The target is a DUF7330 domain-containing protein from the fungus Calocera, and the sequence used here may represent only one domain of it. The site comprises two β-strands near the N-terminus, adjoining loops, and a hydrophobic helix near the C-terminus. The binder is a 119-residue nanobody, numbered sequentially along its chain rather than by an antibody convention. All structures and outcomes below are computed predictions, with no affinity measurements behind them.

Target sequence: MPISVSAESHNGSVTVLLPPKFTGPLKIEHKNGSVTLYPSLKARTRTLDESSTVRRCWVGEWPGDVEWEGDECFAGSHNGSVRIGFWEGEPVEQQSVGFFKRLFG

Starting nanobody: QVQLVESGGGLVQPGGSLRLSCAASGSVSRINLMGWYRQAPGEQRESVASMFSSGAADYADSVKGRFTISRDNAKNTVALQMNSLKPEDTAVYYCHAAILDRGTLIQYWGQGTQVTVSS

Modelled complex:
């Protein structure tokens, strides 16, 4: 089943950690804050288009000229930072003990 | 859209107490984890305390026995009672909320509230 992620804040920062198998469009709202793609995600991501407020990317293998029915992600913040990566394989901030195991376990 | 709003920071003497509060508002039905991170100037942001919706809590070793986290799932609020404060606790404290949505981890952070412990 394809996933559809929508994560948006106004003044606070947002971090989205996608499944490592995520494939599809990634739309990022970046009005007054920074955008960071973590290394593993960045290596699998190409930027398709970017305006002053929105970056449109593709994560993973591009399917060619077909209608896409797979995964999609929208992430944004008006004034905060936006960080996007995979929940596995990234040099992410230290979390509480057992954090990922309890959430993903 | 989700917003985290912190309150309760301030200036306090060593040995004193503060209570931080945070409310999550917006279109989110369930928050798996709420907690607090802190960052001192020139340092990496570090986890201080967190609580799962089940009531399970984790604490950094440096705050165990001094800080207590509590959570109201119905109101999507989290609080941090900070006792026996030390100068090393001086930092910006950030409210943190994490949502697991079908294999994707979404994390929200507040703007932060300053806690200063000095004589």
């Amino acid at each position: 089943m394809p996933i559809s992620v929508s994560a948006e804040s106004h003044n606070g920062s947002v971090t989205v950690l996608l499944p490592p198998k995520f494939t599809g469009p990634l739309k990022i709202e970046h009005k007054n804050g920074s955008v960071t793609l973590y290394p593993s995600l960045k290596a699998r991501t190409r930027t398709l288009d970017e305006s002053s407020t929105v970056r449109r990317c593709w994560v993973g293998e591009w399917p060619g000229d077909v209608e896409w029915e797979g995964d999609e992600c929208f992430a944004g913040s008006h004034n905060g930072s936006v960080r996007i990566g995979f929940w596995e394989g990234e040099p992410v901030e230290q979390q509480s003990v057992g954090f990922f195991k309890r959430l993903f376990g | 859209q989700v917003q985290l709003v912190e309150s309760g920071g301030g200036l306090v003497q060593p040995g004193g107490s503060l209570r931080l509060s945070c409310a999550a508002s917006g279109s989110v039905s369930r928050i798996n984890l709420m907690g607090w991170y802190r960052q001192a100037p020139g340092e990496q942001r570090e986890s201080v305390a967190s609580m799962f919706s089940s009531g399970a809590a984790d604490y950094a070793d440096s705050v165990k026995g001094r800080f207590t986290i509590s959570r109201d799932n119905a109101k999507n609020t989290v609080a941090l009672q900070m006792n026996s404060l030390k100068p090393e606790d001086t930092a910006v404290y950030y409210c943190h909320a994490a949502i697991l949505d079908r294999g994707t981890l979404i994390q929200y952070w507040g703007q932060g509230t300053q806690v200063t412990v000095s004589s």

In the starting model, the nanobody's CDR3 runs along the target strand spanning Ser13 to Leu18, pairing with it through backbone hydrogen bonds, while several of its side chains reach the neighboring strand at Val5 and Ala7. CDR1 and CDR2 face the target helix, Phe99 to Phe104. Each variant is made from, and compared with, the best design so far, called the template. Its mutations are carried forward only if it improves on that template.

With L105E, binding is expected to decrease relative to the template. Leu105 of CDR3 hydrogen-bonds through its backbone to target Leu17, and its side chain lies among target Leu17, Phe99, Phe100 and Leu103. Burying a carboxylate in such oily surroundings is costly, which probably explains why the nanobody adopts a different pose. There the glutamate forms a salt bridge with target Arg46 and touches Leu48, a poor exchange for the original site.

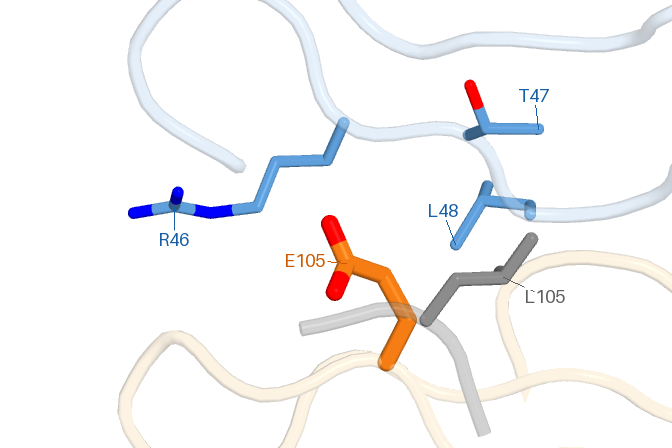
L105E, with the old binder laid onto the new pose, showing the old side chain in gray, the new one in orange, and target Arg46, Thr47 and Leu48 in blue. In every panel, a dashed line is a polar contact in that particular model; the text counts only contacts that most of the models share.

The T104L variant is predicted to bind far less tightly than the template. Thr104 of CDR3 rests against target Val5 and Leu18, whereas the leucine variant yields no reliable model of the complex. Threonine is compact and branches at its β-carbon, a shape that favors extended backbone. Leucine branches farther out and may be too long for this space.

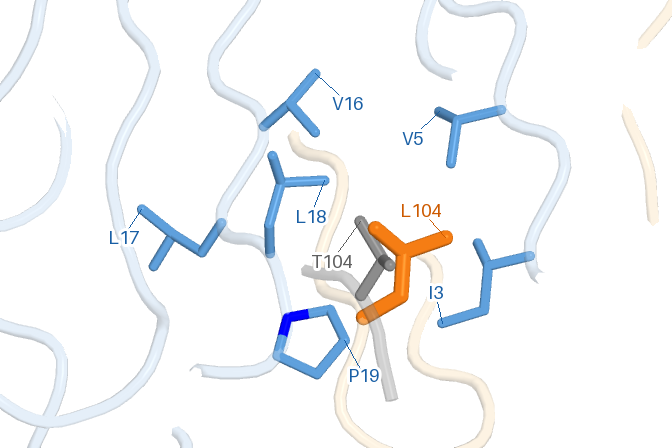
T104L beside target Ile3, Val5 and Val16 to Pro19.

In the L33M variant, predicted recognition of the target is about equal to that of the template. Leu33 of CDR1 touches target Phe99, but the more flexible methionine finds no consistent partner. Elsewhere, binder Arg102 gains a hydrogen bond to the backbone of target Ser4, while binder Gln1 leaves target His10 and binder Asp58 loses its salt bridge to target Arg102. These changes appear to be minor or to cancel out.

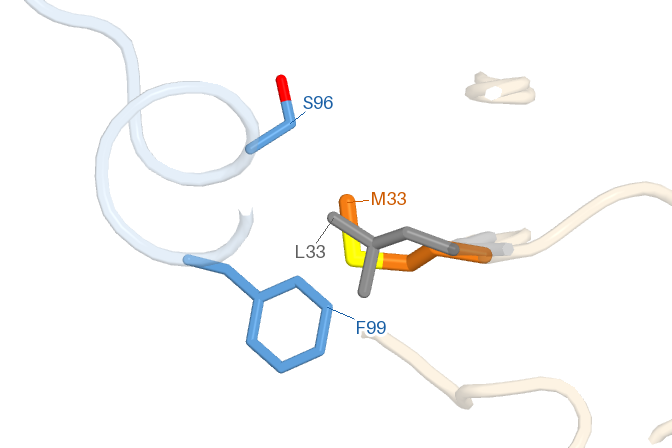
L33M with target Ser96 and Phe99.

G103F is predicted to make the nanobody a far weaker binder. Gly103 of CDR3 forms a backbone hydrogen bond to target Trp87, and with phenylalanine in its place the complex can no longer be modelled with confidence. A plausible reading is that a large aromatic ring cannot fit where the loop approaches the target so closely.

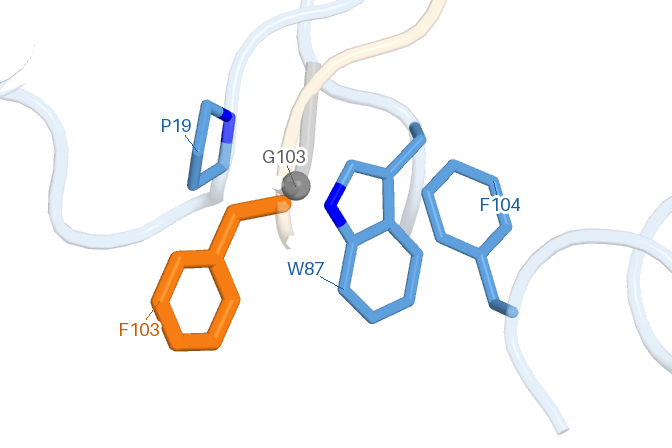
G103F, laid onto the earlier design's pose, with target Pro19, Trp87 and Phe104.

When D58K is applied, predicted binding strengthens, and this variant becomes the template. Asp58 of CDR2 forms a salt bridge with target Arg102. Lysine gives that up and lies against target Leu103, which its long hydrocarbon stem suits. Binder Asn32 and Phe52 now reach target Phe104, binder Leu33 shifts from target Phe99 to Phe100, and binder Leu105 loses target Phe99 and Leu103. The benefit may lie in this reseating of the helix, and a salt bridge is evidently not always worth preserving.

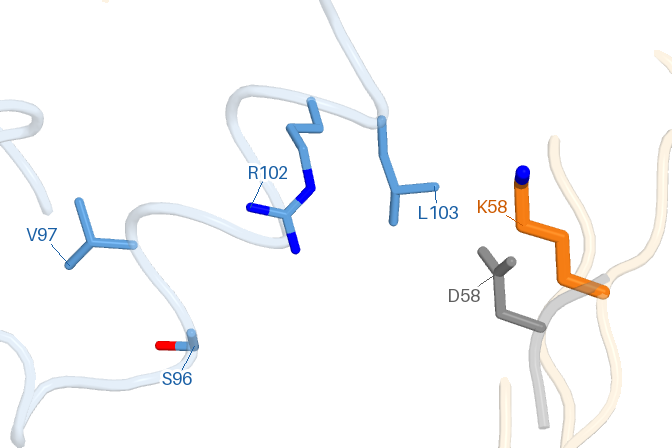
D58K with target Ser96, Val97, Arg102 and Leu103.

Predicted affinity improves with T104V, which joins D58K in the template. Before the mutation, binder Thr104 touches only target Val5, whereas valine reaches Ile3, Val5 and Leu18. Valine has nearly the shape of threonine, with a methyl group replacing the hydroxyl. It therefore seems to match this nonpolar patch without the extra length of leucine.

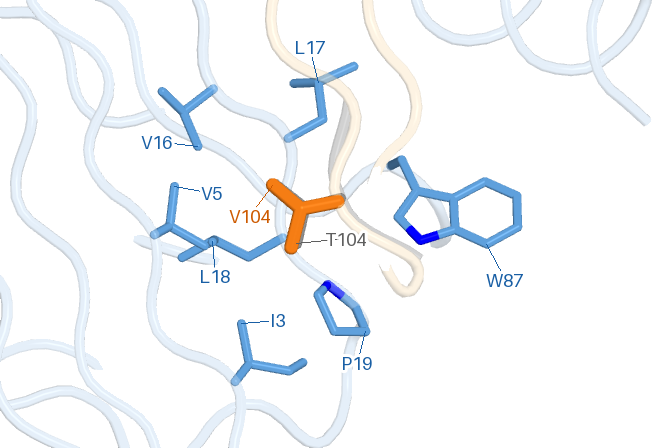
T104V with target Ile3, Val5, Val16 to Pro19 and Trp87.

With K58W, binding is expected to decrease. The CDR2 lysine lies against target Leu103, while tryptophan contacts Phe99 instead. An aromatic pairing looks attractive, but the broad, rigid indole may fit beside the helix less well than a slender, flexible chain. Added hydrophobic bulk is not enough here.

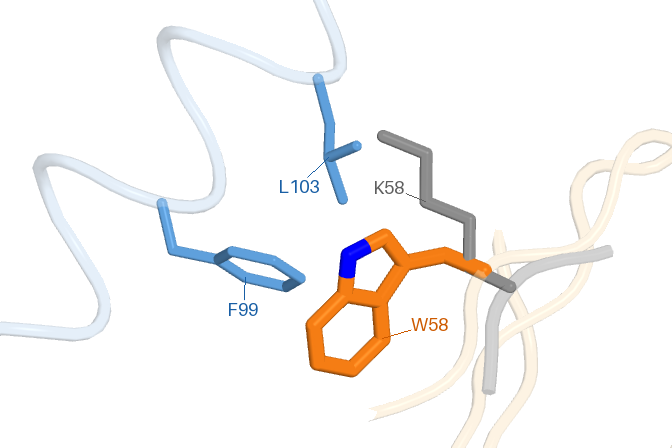
K58W with target Phe99 and Leu103.

The G103P variant is predicted to bind about as tightly as the template. Proline preserves the backbone hydrogen bond from this CDR3 position to target Trp87 and adds contacts with target Ile3 and Pro19, though these bring no clear gain. Since proline strongly restricts the backbone, the loop probably does not depend on glycine's flexibility.

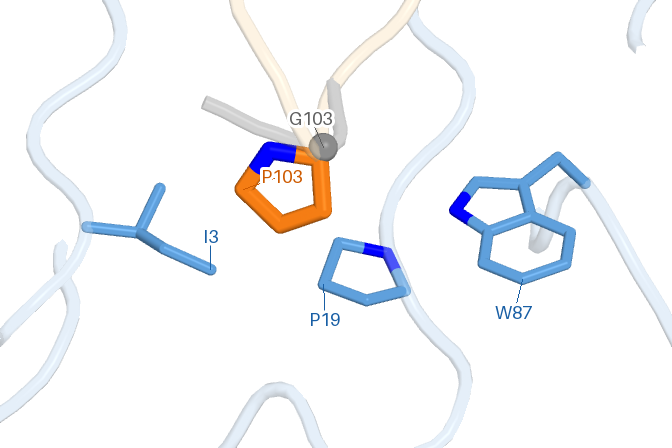
G103P with target Ile3, Pro19 and Trp87.

In the V104L variant, predicted recognition is far poorer than in the template. Leucine keeps valine's contacts with target Ile3 and Val5 but loses Leu18. Binder Asn32 also leaves target Phe104, while binder Lys58, Leu105 and Gln107 pick up target Phe99, Val97 and Ser96, respectively. Leucine has now fared badly against both threonine and valine, suggesting that position 104 needs a short, β-branched side chain.

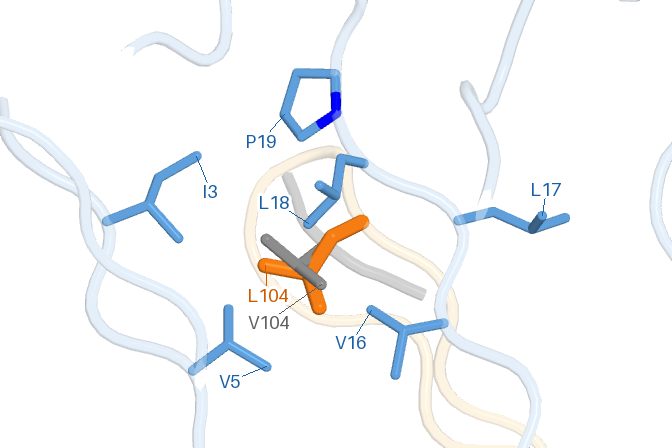
V104L with target Ile3, Val5 and Val16 to Pro19.

G103A is predicted to leave the nanobody about equally effective at binding. Alanine, like glycine and proline, maintains the backbone hydrogen bond to target Trp87. Set beside the phenylalanine result, this points to a size limit at this CDR3 position, with little to choose among small residues.

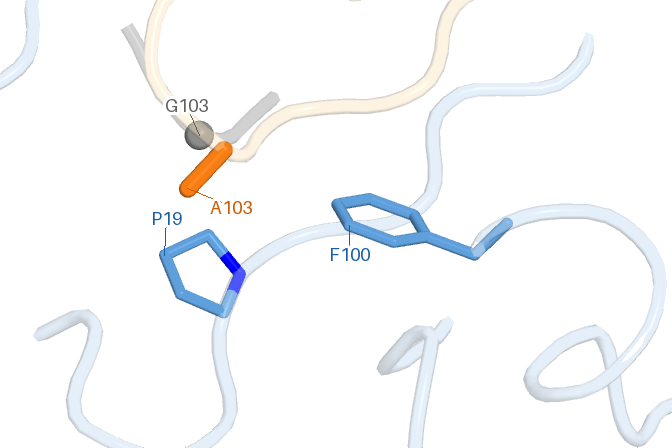
G103A with target Pro19 and Phe100.

When A98V and L105I are applied together, predicted binding remains about unchanged. In CDR3, Ala98 touches target Phe104, whereas valine only grazes target Leu103. Ile105 keeps leucine's backbone bond to target Leu17 and its contacts with Leu17 and Phe100, and adds Trp87 and Phe104. Binder Asn32 loses target Phe104. Gains and losses may offset each other, but the two mutations cannot be judged separately, and neither is kept.

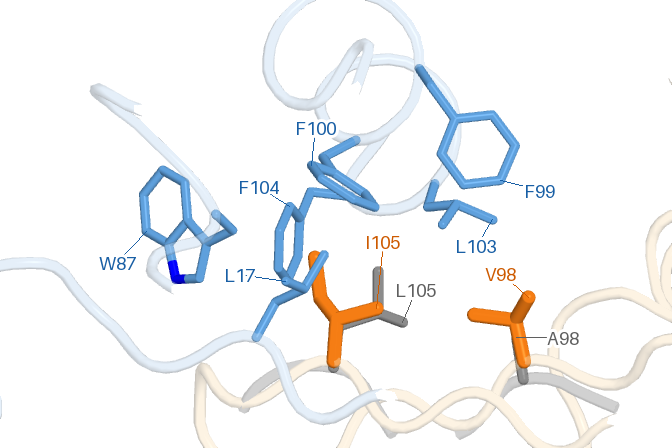
L105I and A98V with target Leu17, Trp87, Phe99, Phe100, Leu103 and Phe104.

Predicted affinity is essentially unaltered by R102K. In the template, Arg102 of CDR3 donates a hydrogen bond to the backbone of target Ser4. Lysine keeps the positive charge but merely brushes target Ile3. The lost bond seems to contribute little, as is common when water can readily replace a polar partner.

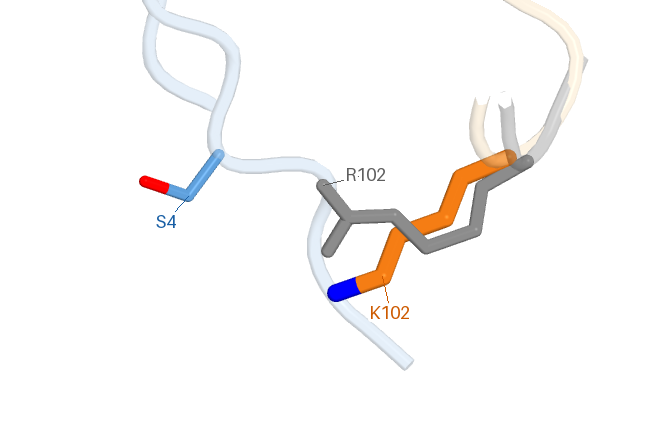
R102K with target Ser4.

With N32F, binding is expected to decrease relative to the template. Asn32 of CDR1 sits against target Phe104, and the phenylalanine meets target Phe99 instead. As with K58W, a new aromatic contact with Phe99 fails to pay off. The ring may be too bulky to hold the original position against the helix.

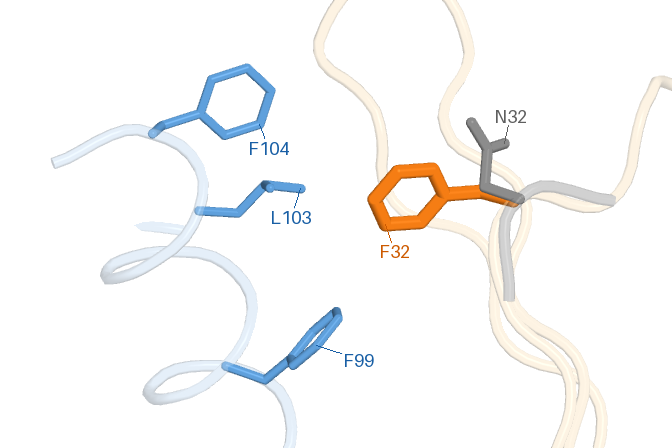
N32F with target Phe99, Leu103 and Phe104.

The Y108P variant is predicted to bind far less tightly than the template. Tyr108 of CDR3 covers target Ala7 and Val14, and it lies between binder Gln107 and Trp109, whose backbones pair with the target strand. With proline, no dependable binding arrangement emerges. Proline removes both the aromatic ring and a backbone NH, and it probably distorts the extended conformation that pairing requires.

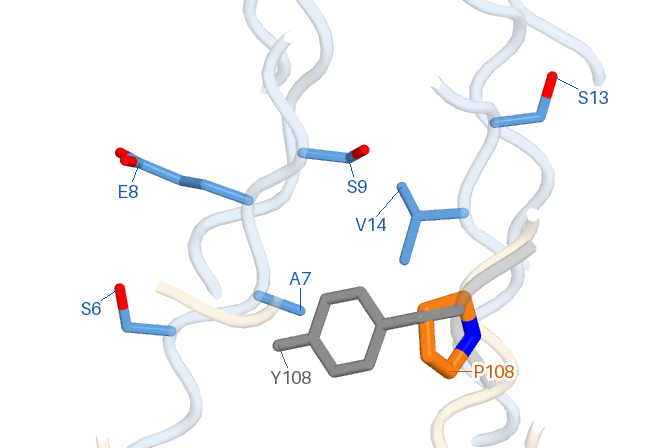
Y108P with target Ser6 to Ser9, Ser13 and Val14.

In the variant combining A98L and Y108H, predicted recognition is far poorer than in the template. Binder Leu98 adds target Phe100 to the Phe104 contact made by alanine, while binder His108 keeps target Val14 but loses Ala7. The smaller, more polar histidine may cover the strands poorly, or leucine may crowd the helix. Either or both could be responsible.

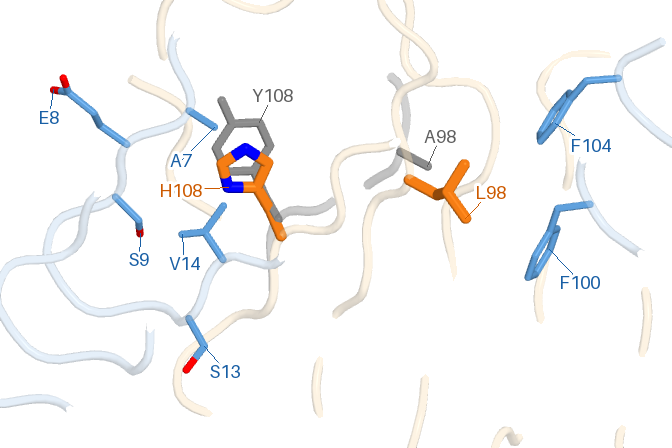
Y108H and A98L with target Ala7 to Ser9, Ser13, Val14, Phe100 and Phe104.

A98V together with Y108F is predicted to make the nanobody a weaker binder. Binder Val98 touches target Phe100 as well as Phe104, and binder Phe108 adds target Ser9 to tyrosine's contacts with Ala7 and Val14. The contacts do not explain the decline. A98V was tolerated alongside L105I, which hints that the tyrosine hydroxyl matters, although no variant isolates it.

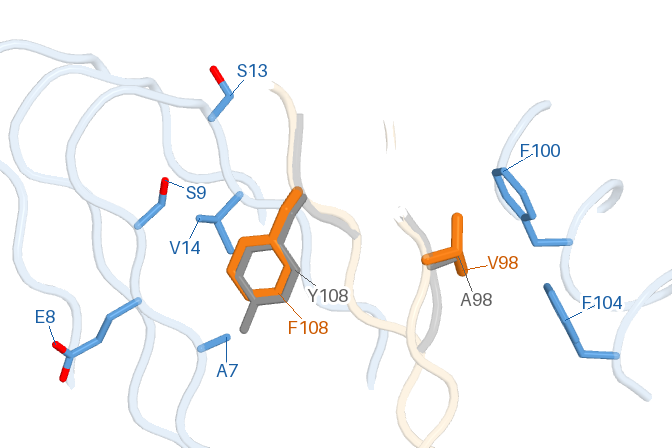
Y108F and A98V with target Ala7 to Ser9, Ser13, Val14, Phe100 and Phe104.

When F52L and Q107K are applied, predicted binding weakens. In the template, Phe52 of CDR2 rests on target Leu103, while Gln107 of CDR3 pairs with the backbone of target Thr15 and touches Thr15 and Phe100. The variant docks differently, with Leu52 against target Arg46, Leu48 and Trp62, and Lys107 in a salt bridge with target Glu67. The smaller side chain, the added charge, or both may disfavor the original pose.

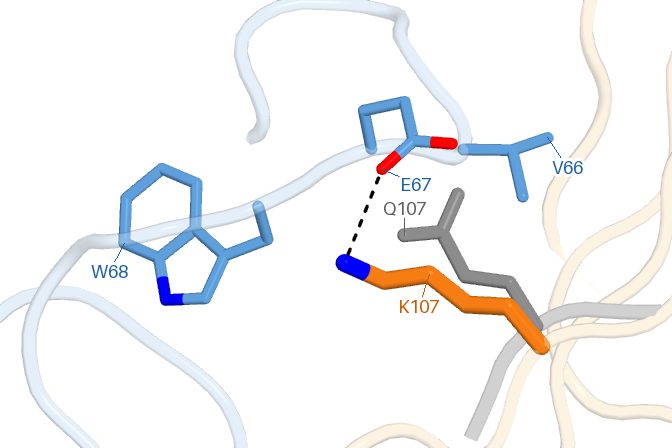
Q107K, with the old binder laid onto the new pose, beside target Val66, Glu67 and Trp68.

Predicted affinity is about the same with N32E. Glutamate maintains the contact that the CDR1 asparagine makes with target Phe104. Its charged tip can presumably stay in water, so this position accepts a polar or acidic side chain more readily than it does phenylalanine.

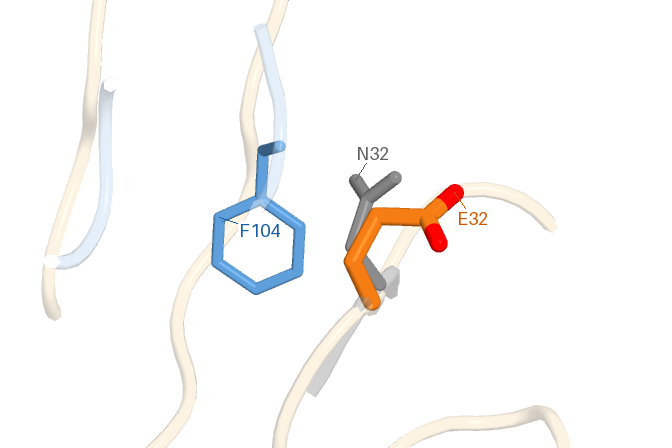
N32E with target Phe104.

With L100A and L105I together, binding is expected to increase, and the variant becomes the template. In CDR3, Leu100 touches target Phe104, whereas the smaller alanine touches both Leu103 and Phe104. Ile105 retains the backbone bond to target Leu17 and extends its contacts from Leu17 and Phe100 to Trp87, Leu103 and Phe104. Binder Asn32 trades target Phe104 for a hydrogen bond to the backbone of Leu103, and binder Phe52 gains target Arg102. Trimming position 100 may let the helix settle around the isoleucine, but the credit belongs to the pair, since neither mutation is tested alone.

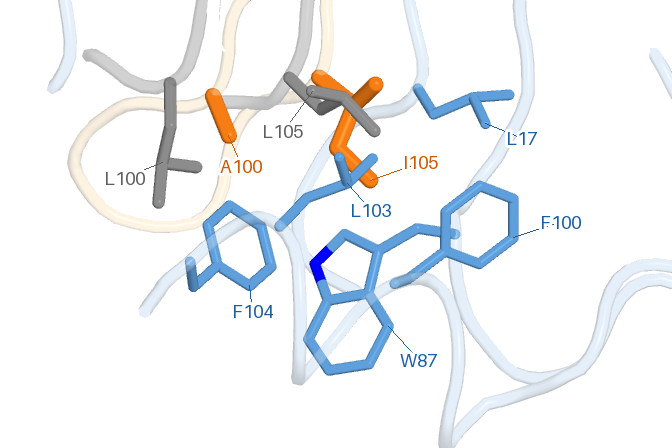
L105I and L100A with target Leu17, Trp87, Phe100, Leu103 and Phe104.

This design, carrying D58K, L100A, T104V and L105I, is the best overall. It is predicted to bind far better than the starting nanobody, and its interface is modelled with confidence.

Final nanobody: QVQLVESGGGLVQPGGSLRLSCAASGSVSRINLMGWYRQAPGEQRESVASMFSSGAAKYADSVKGRFTISRDNAKNTVALQMNSLKPEDTAVYYCHAAIADRGVIIQYWGQGTQVTVSS

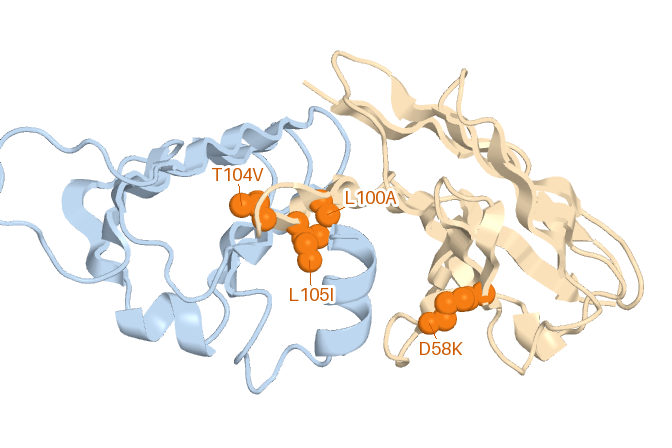
The whole final complex, with the target in pale blue, the binder in pale orange, and side chains that differ from the start as orange spheres.

For this target, the predictions favor a CDR3 that extends the β-sheet. Binder positions 105, 107 and 109 pair with the backbone of target Leu17, Thr15 and Ser13, while framework Val2 pairs with target Glu8. Binder position 104 does best with a compact, β-branched valine against target Ile3 and Val5. Position 105 needs an aliphatic side chain between target Leu17 and the helix, with isoleucine favored in combination with alanine at 100. Position 103 should stay small beside target Trp87, and tyrosine remains the best-supported choice at 108, over target Val14.

Facing the helix, the models favor lysine at binder position 58, tolerate asparagine or glutamate at 32, and give no reason to replace Phe52. They argue against glutamate at 105, leucine at 104, proline at 108, and large aromatic rings at 32, 58 or 103. Overall, a close nonpolar fit around intact strand pairing appears to count for more than added bulk or any single salt bridge.